The site on this target, a restriction endonuclease type IV Mrr domain-containing protein from the TACK group, asks a binder to do several things at once. One part is a strand, Val11 to Lys16, whose backbone can pair with a strand from a partner. Beside it lie greasy side chains such as Ile47, Trp68, Ile73, Leu77 and Ile78. Scattered among these are basic residues, Lys16, Arg17, Arg81 and Lys83, that are costly to bury without a partner. Each verdict on binding below is computed, resting on how a structure prediction model judged the modelled interface; nothing here, structures included, was measured.

Target: MSCKDANGESVIVQYKRYTSQKVSSPEIQKFIGMMITEYKAKKGIYITTTDFTKPARELAIKHGIELWNGAKIAKLLIEQRKKMQREKSFKPSNLSS

The starting binder is a 63-residue minibinder with one strand and three helices. In the model, its strand (Asp7 to Ile12) paired with the target's strand, helix 1 covered the greasy centre, and helices 2 and 3 packed against target residues around Gly70 and Ile78.

Starting binder: PPPPAADIVVFIEADSPEELRRIIIRIIIRALRGSGPPFFEYLRRQFREDDEDIEFIREILID

Backbone model:
Amino acid sequence: MSCKDANGESVIVQYKRYTSQKVSSPEIQKFIGMMITEYKAKKGIYITTTDFTKPARELAIKHGIELWNGAKIAKLLIEQRKKMQREKSFKPSNLSS
Amino acid sequence: PPPPAADIVVFIEADSPEELRRIIIRIIIRALRGSGPPFFEYLRRQFREDDEDIEFIREILID
Repeated sequence: MSCKDANGESVIVQYKRYTSQKVSSPEIQKFIGMMITEYKAKKGIYITTTDFTKPARELAIKHGIELWNGAKIAKLLIEQRKKMQREKSFKPSNLSS
Repeated sequence: PPPPAADIVVFIEADSPEELRRIIIRIIIRALRGSGPPFFEYLRRQFREDDEDIEFIREILID
């Protein structure tokens, strides 16, 4: 349990790109069914470029689904870029990667 | 032809939470390649991201 010391994480991730539409609860229902029946994943993460409706969020909480909206995506990309910039300025001549 | 993929489903087995996050970030970057101005305007207005941060994300996504 807490000794996830050697155990990996098995996660199913669904990414849905929208321009302005929010993810609704039927989308979350389909994801839950797929997660349980087809992949037997221990964890599910549903990611969208926009946001989720309130019913979608409530359903996800009930089933332990992580939800990542556009703001979360933006912050993750910004953090990733800043980490890369810090690493490059550290000692680029000795890092061949 | 639609530039980006609208729906991606991936099963991931990662050795750590950090590896999982790196894999997911790579999937997101690839899925967002070719995103146009409407997506970035949505991010700026809806989530209050600064123009500087939006340009930063755009740089990551276009190449």

The first mutant combined Phe11 to Ile, Glu13 to Asp and Leu20 to Tyr, and it was predicted to be a weaker binder than the incumbent, which stayed in place. Phe11, on the binder's strand, had packed on target Ser10, Tyr39 and Ala41; Glu13 had touched Ser10, and Leu20 had sat on Val11. The model couldn't place the new side chains with confidence. Losing the aromatic ring at 11 may have hurt, but the three changes can't be separated.

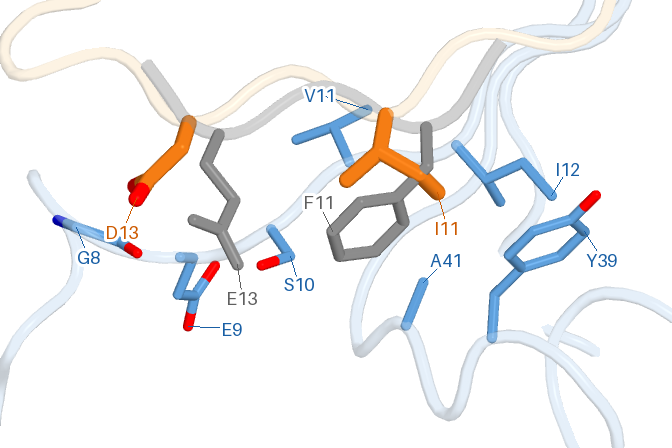
Phe11 to Ile and Glu13 to Asp, with old side chains in gray, new ones in orange and target residues including Ser10, Tyr39 and Ala41 in blue. Here and below, any dashes link polar atoms that lie close in one sampled model; the text counts only contacts that most of the models share.

Next came Pro4 to Asp, Ile24 to Trp and Phe56 to Glu together, and the consequence for binding was a predicted loss, so the incumbent was kept. Pro4 had rested on target Arg17, Ile24 (helix 1) on Val13 and Trp68, and Phe56 (helix 3) on Ile78, Arg81 and Gln85. No reliable placement came out for any replacement. Trp is much bulkier than Ile, which might not suit the space by Val13 and Trp68, though this mutant alone can't show that.

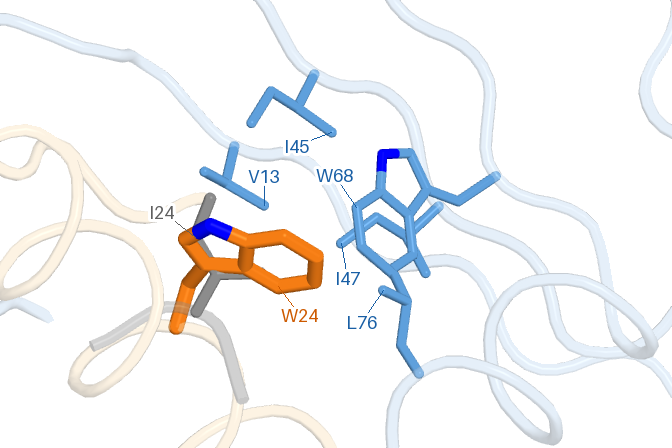
Ile24 to Trp, drawn with target residues Val13, Ile47 and Trp68.

The mutant with Ile28 to Pro, Phe47 to His and Glu59 to Gln, modelled in complex with the target, was seemingly a far weaker binder, and it was dropped. Ile28, in helix 1, had packed on target Ile47 and Ile73; Phe47, in helix 2, had covered Thr50, Asp51, Gly70 and Ala71; Glu59 was only near Arg81. The new contacts were too uncertain to read. Proline tends to break helices, so it is a reasonable suspect, but not a proven one.

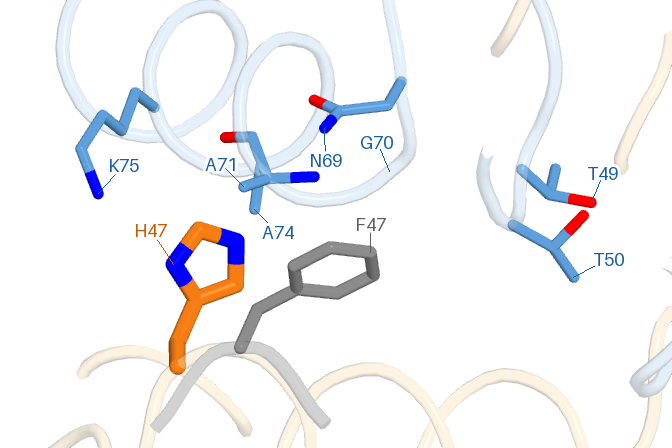
Phe47 to His, with the mutant laid onto the earlier design's pose, near target residues Thr50, Gly70 and Ala71.

Against this target, Pro4 to Trp, Phe11 to Trp and Ile28 to Trp made for a worse binder by prediction, and the incumbent held. The three old side chains had met Arg17, the Ser10/Tyr39/Ala41 patch, and Ile47 with Ile73, respectively. The model gave no trustworthy position for any of the tryptophans. Their extra bulk may have been too much for one or more of these spots.

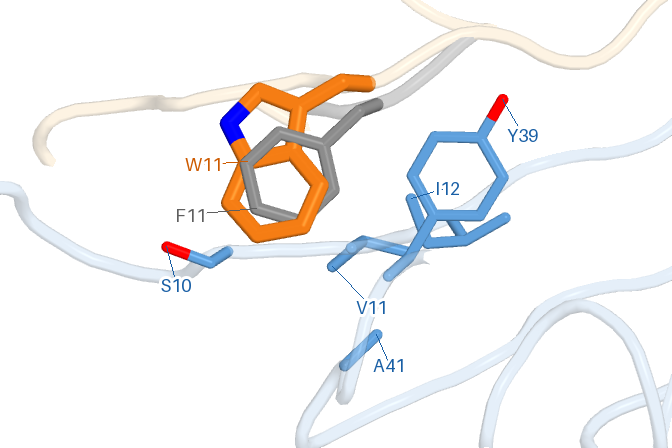
Phe11 to Trp, with target residues Ser10, Tyr39 and Ala41.

Ile12 to Tyr, Leu20 to Val and Ala31 to Leu in the binder: binding weakened, according to the model, and none was carried forward. Ile12 had paired through its backbone with target Val11 while its side chain lay on Val13; Leu20 had also touched Val11, and small Ala31 had fitted against Tyr15. The new arrangement wasn't resolved with confidence. All three changes altered side-chain size, so a poorer fit is plausible, without saying where.

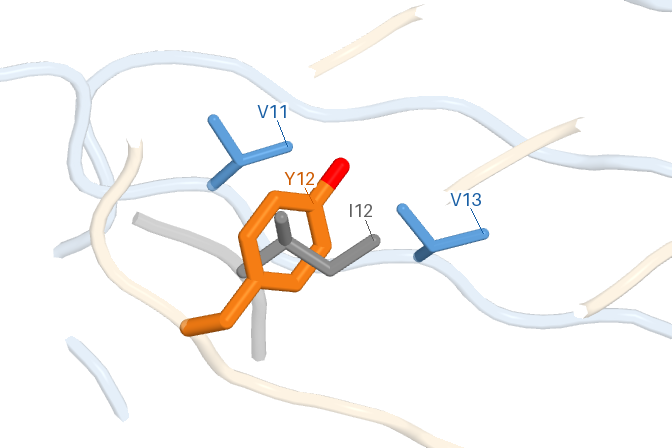
Ile12 to Tyr, with target residues Val11 and Val13.

What Pro4 to Gly did, basically, was leave predicted binding as it was, and the incumbent stayed. Pro4's packing on target Arg17 vanished, leaving Gly4 with a glancing approach to Lys16. Elsewhere, Leu43 picked up Ala74, while Ile25 lost Gln80 and Phe56 lost Ile78. Pro4's contact was apparently worth little, perhaps because it was a small patch at the binder's end.

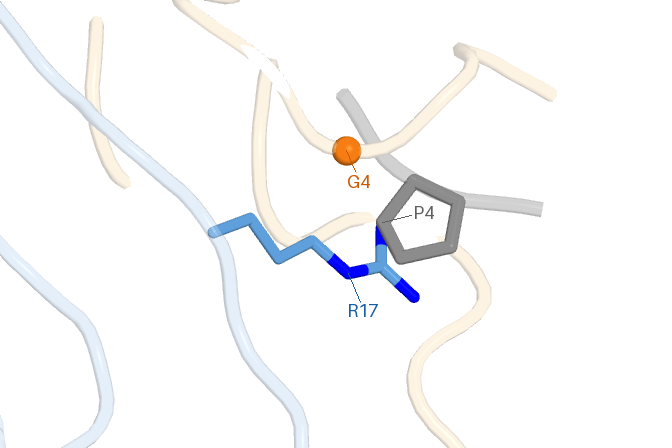
Pro4 to Gly, with the old binder laid onto the new pose, beside target Arg17.

The Phe56 to Tyr mutant was predicted to be no different from the incumbent in binding, so nothing changed hands. In helix 3, Tyr56 still packed on target Ile78 and Arg81, trading Gln85 for Lys82. The two side chains are similar in size and both aromatic, which fits the flat result.

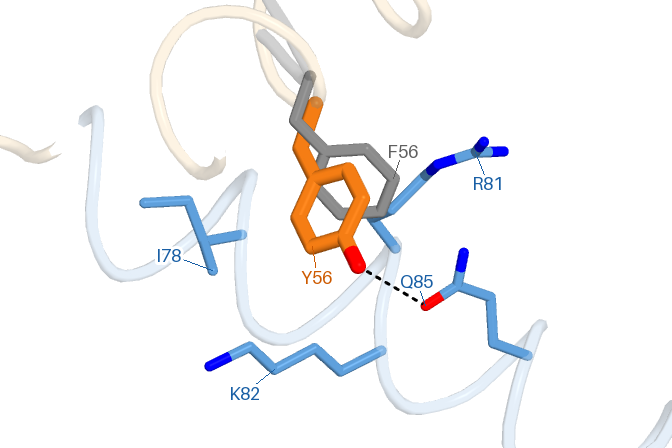
Phe56 to Tyr, with target residues Ile78, Arg81, Lys82 and Gln85.

It was Ile28 to Tyr, on its own this time, that was tested next, and predicted binding worsened; the incumbent remained. Ile28 had packed on target Ile47 and Ile73, and the model couldn't settle where Tyr28 would go. A larger side chain with a polar hydroxyl probably suits that greasy spot less well than a compact Ile.

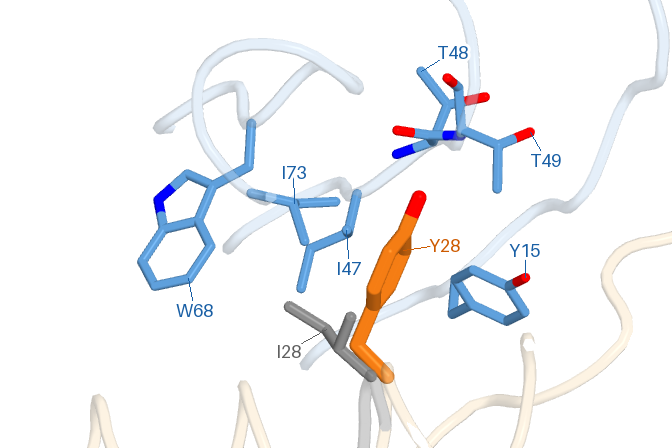
Ile28 to Tyr, with target residues Ile47, Trp68 and Ile73.

The mutant carrying Val9 to Thr, Phe47 to Glu and Phe56 to Ile, modelled on the target, was seemingly no different as a binder, and the incumbent was kept. Thr9 still packed on Ile12 and Met34, swapping Gln14 for Tyr39. Glu47 lost all steady contact with the target, and Ile56 kept only Arg81. Asp7 also lost its hydrogen bond to Gln14, while Ser35, Pro38 and Phe39 gained contacts with Arg17, Thr19 and Gly70. Those gains may have offset the losses, but the bundle hides each change's own effect.

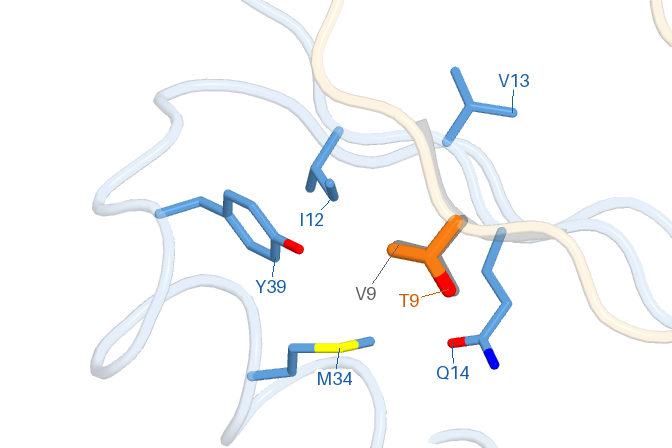
Val9 to Thr, with target residues Ile12, Gln14, Met34 and Tyr39.

Against the target, Ile28 to Gln, Pro38 to Val and Tyr42 to His made for a worse binder in the model's view, and the incumbent stood. Ile28 had held its place on Ile47 and Ile73, Tyr42 had packed on Ser20 and Thr50, and Pro38 had made no steady contact. Nothing could be read confidently from the new pose. Polar Gln28 facing greasy residues is one likely cost.

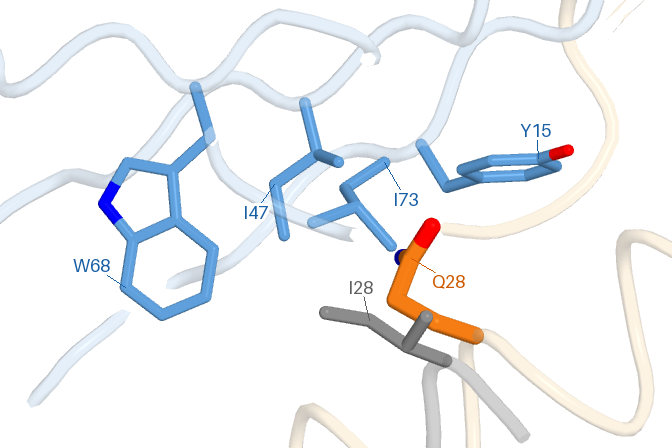
Ile28 to Gln, with target residues Ile47, Trp68 and Ile73.

Phe56 to Glu alone in the binder: binding strengthened by a large margin, as predicted, and this mutant became the new incumbent. Glu56 kept only Ile78 from the old contacts with Ile78, Arg81 and Gln85. In helix 2, meanwhile, Phe39 gained Gly70 and Ile73, and Pro38 gained Thr19. A negative charge near basic Arg81 and Lys82 should be favorable, but no salt bridge appeared, so the contacts don't fully account for the size of the gain. The same change had sat in the losing bundle with Asp4 and Trp24, which points to a cost from one or both of those.

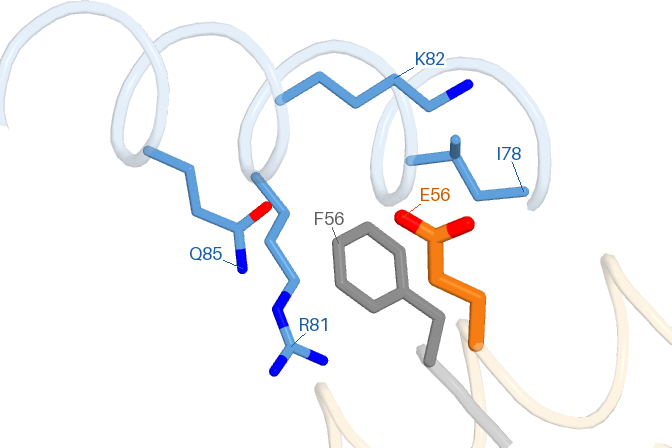
Phe56 to Glu, with target residues Ile78, Arg81 and Lys82.

What Asp7 to Tyr did, basically, was reduce predicted binding severely, and the Glu56 incumbent was retained. Asp7, on the binder's strand, had formed a salt bridge with target Lys16 and a hydrogen bond to Gln14. Tyr7 still packed on both residues but made neither polar link, and Phe39 lost Gly70. Giving up the negative charge opposite Lys16 is the likeliest reason.

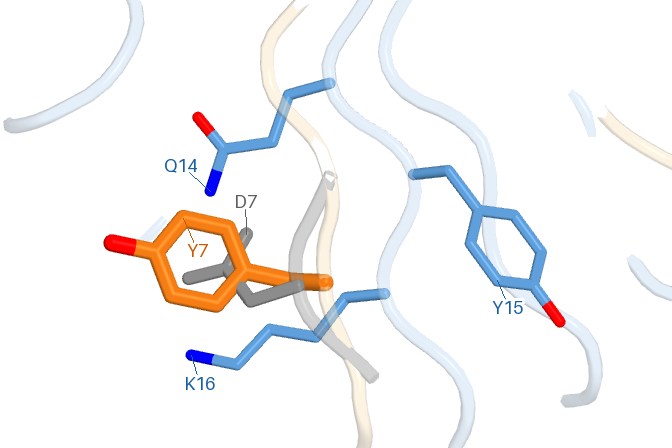
Asp7 to Tyr, with target residues Gln14, Tyr15 and Lys16.

The mutant with Ala6 to Ser, Ser35 to Ala and Tyr42 to Lys was predicted to be a weaker binder than the incumbent, and was set aside. Ser6 kept its predecessor's contacts with Arg17, including the backbone hydrogen bond. Ala35 lost Ser35's hydrogen bond to Arg17, and Lys42 held Thr50 but let go of Ser20. Phe39 and Phe47 lost contacts around Gly70 as well. The lost polar link and the lost aromatic ring are both candidates.

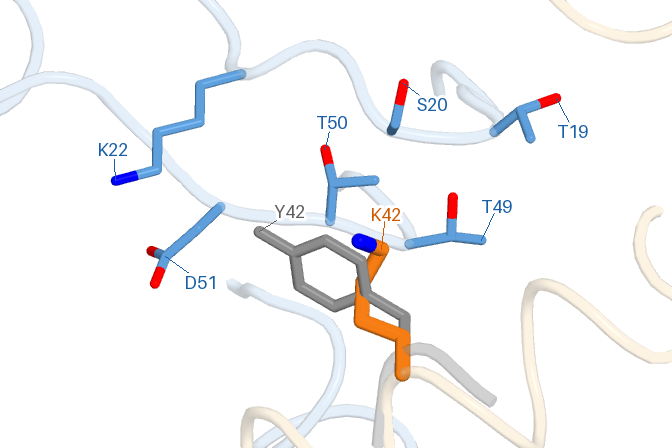
Tyr42 to Lys, with target residues Ser20, Thr50 and Asp51.

It was Ser16 to Tyr whose effect came next: predicted binding worsened, and the incumbent stayed. Ser16, in the loop before helix 1, had barely approached target Glu9, and Tyr16 had no steady contact at all. Glu13 gained Ser10, but Phe39 lost Gly70 and Ile73. The contacts don't explain how a change in this loop would cause that.

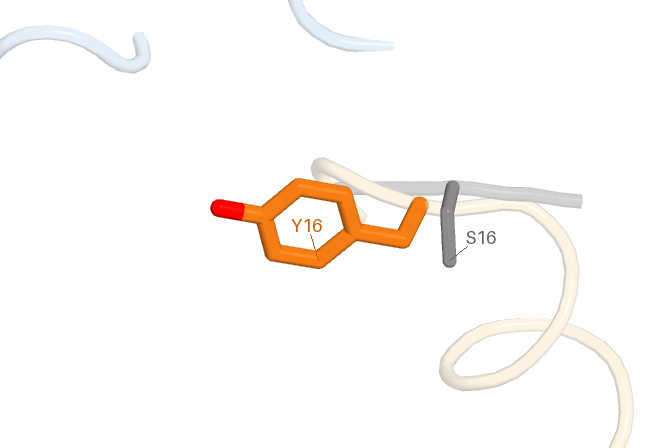
Ser16 to Tyr, with no target residue close enough to be drawn.

The Arg21 to Glu mutant, modelled in complex with the target, was seemingly no different as a binder, so the incumbent was kept. Arg21, in helix 1, had sat near target Lys72, a like charge. Glu21 removed that clash but came only marginally close to Leu76, making no new salt bridge, which may be why nothing was gained.

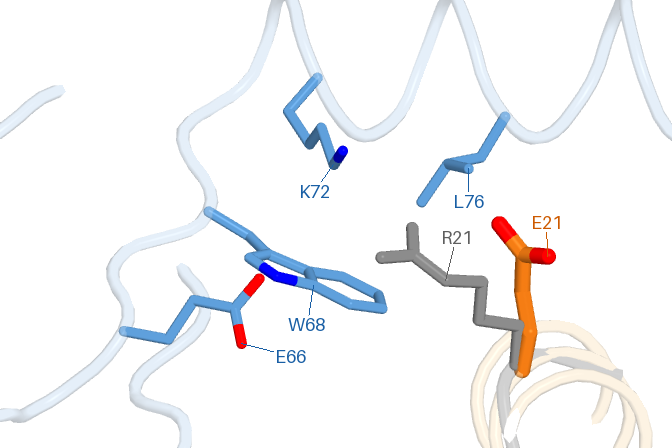
Arg21 to Glu, with target residues Trp68, Lys72 and Leu76.

Against the target, Ala6 to Asp, Ala14 to His and Asp15 to Arg made for a better binder by prediction, and all three were carried forward. Asp6 kept the backbone hydrogen bond with Arg17 and added a salt bridge to it. His14 lost Ala14's backbone hydrogen bond with Glu9, and Arg15 was only marginally near Glu9. Leu32 gained packing on Arg17, while Ala31 lost its backbone hydrogen bond there. The new charge pair at 6 is the clearest candidate for the gain, though the other two changes weren't tested apart.

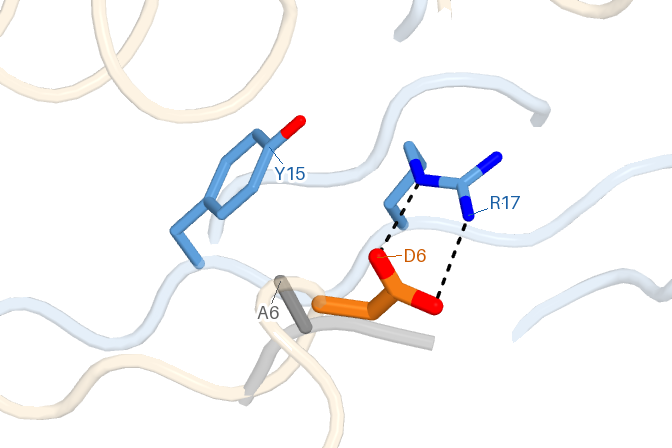
Ala6 to Asp, with target residues Tyr15 and Arg17.

That last mutant was the overall best, predicted to bind far better than the start. It differs by Asp6, His14, Arg15 and Glu56.

Final binder: PPPPADDIVVFIEHRSPEELRRIIIRIIIRALRGSGPPFFEYLRRQFREDDEDIEEIREILID

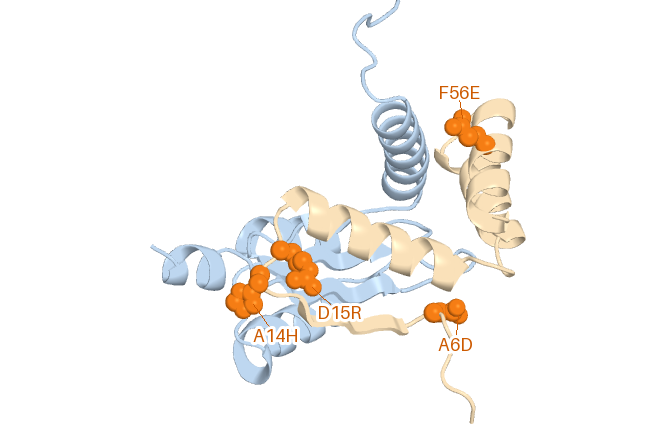
The whole final complex, with the target in pale blue, the binder in pale orange and the side chains that differ from the start as orange spheres.

So what does this target want from a binder? The predictions favor a strand from Asp7 to Ile12 that pairs with the target's strand, with an acid at 7 for Lys16. An acid at 6 for Arg17 looks helpful too, though its evidence comes from a bundle. Position 28 appears to need a compact greasy side chain against Ile47 and Ile73: Tyr alone was worse, and Pro, Trp and Gln each sat in losing bundles. At 56, Glu beat Phe clearly, whereas Tyr merely matched it. Phe11 and Tyr42 are best left aromatic for now, though Trp11 also sat in a losing bundle and neither position was tested alone. Phe47 is less settled, since Glu was tolerated there in one bundle. Position 4 can be Gly at no predicted cost, and charge at 21 hardly mattered. The things to avoid are losing the acid at 7, putting polar or oversized groups at 28, and placing a Tyr at 16, even though the contacts don't say why that last one hurts.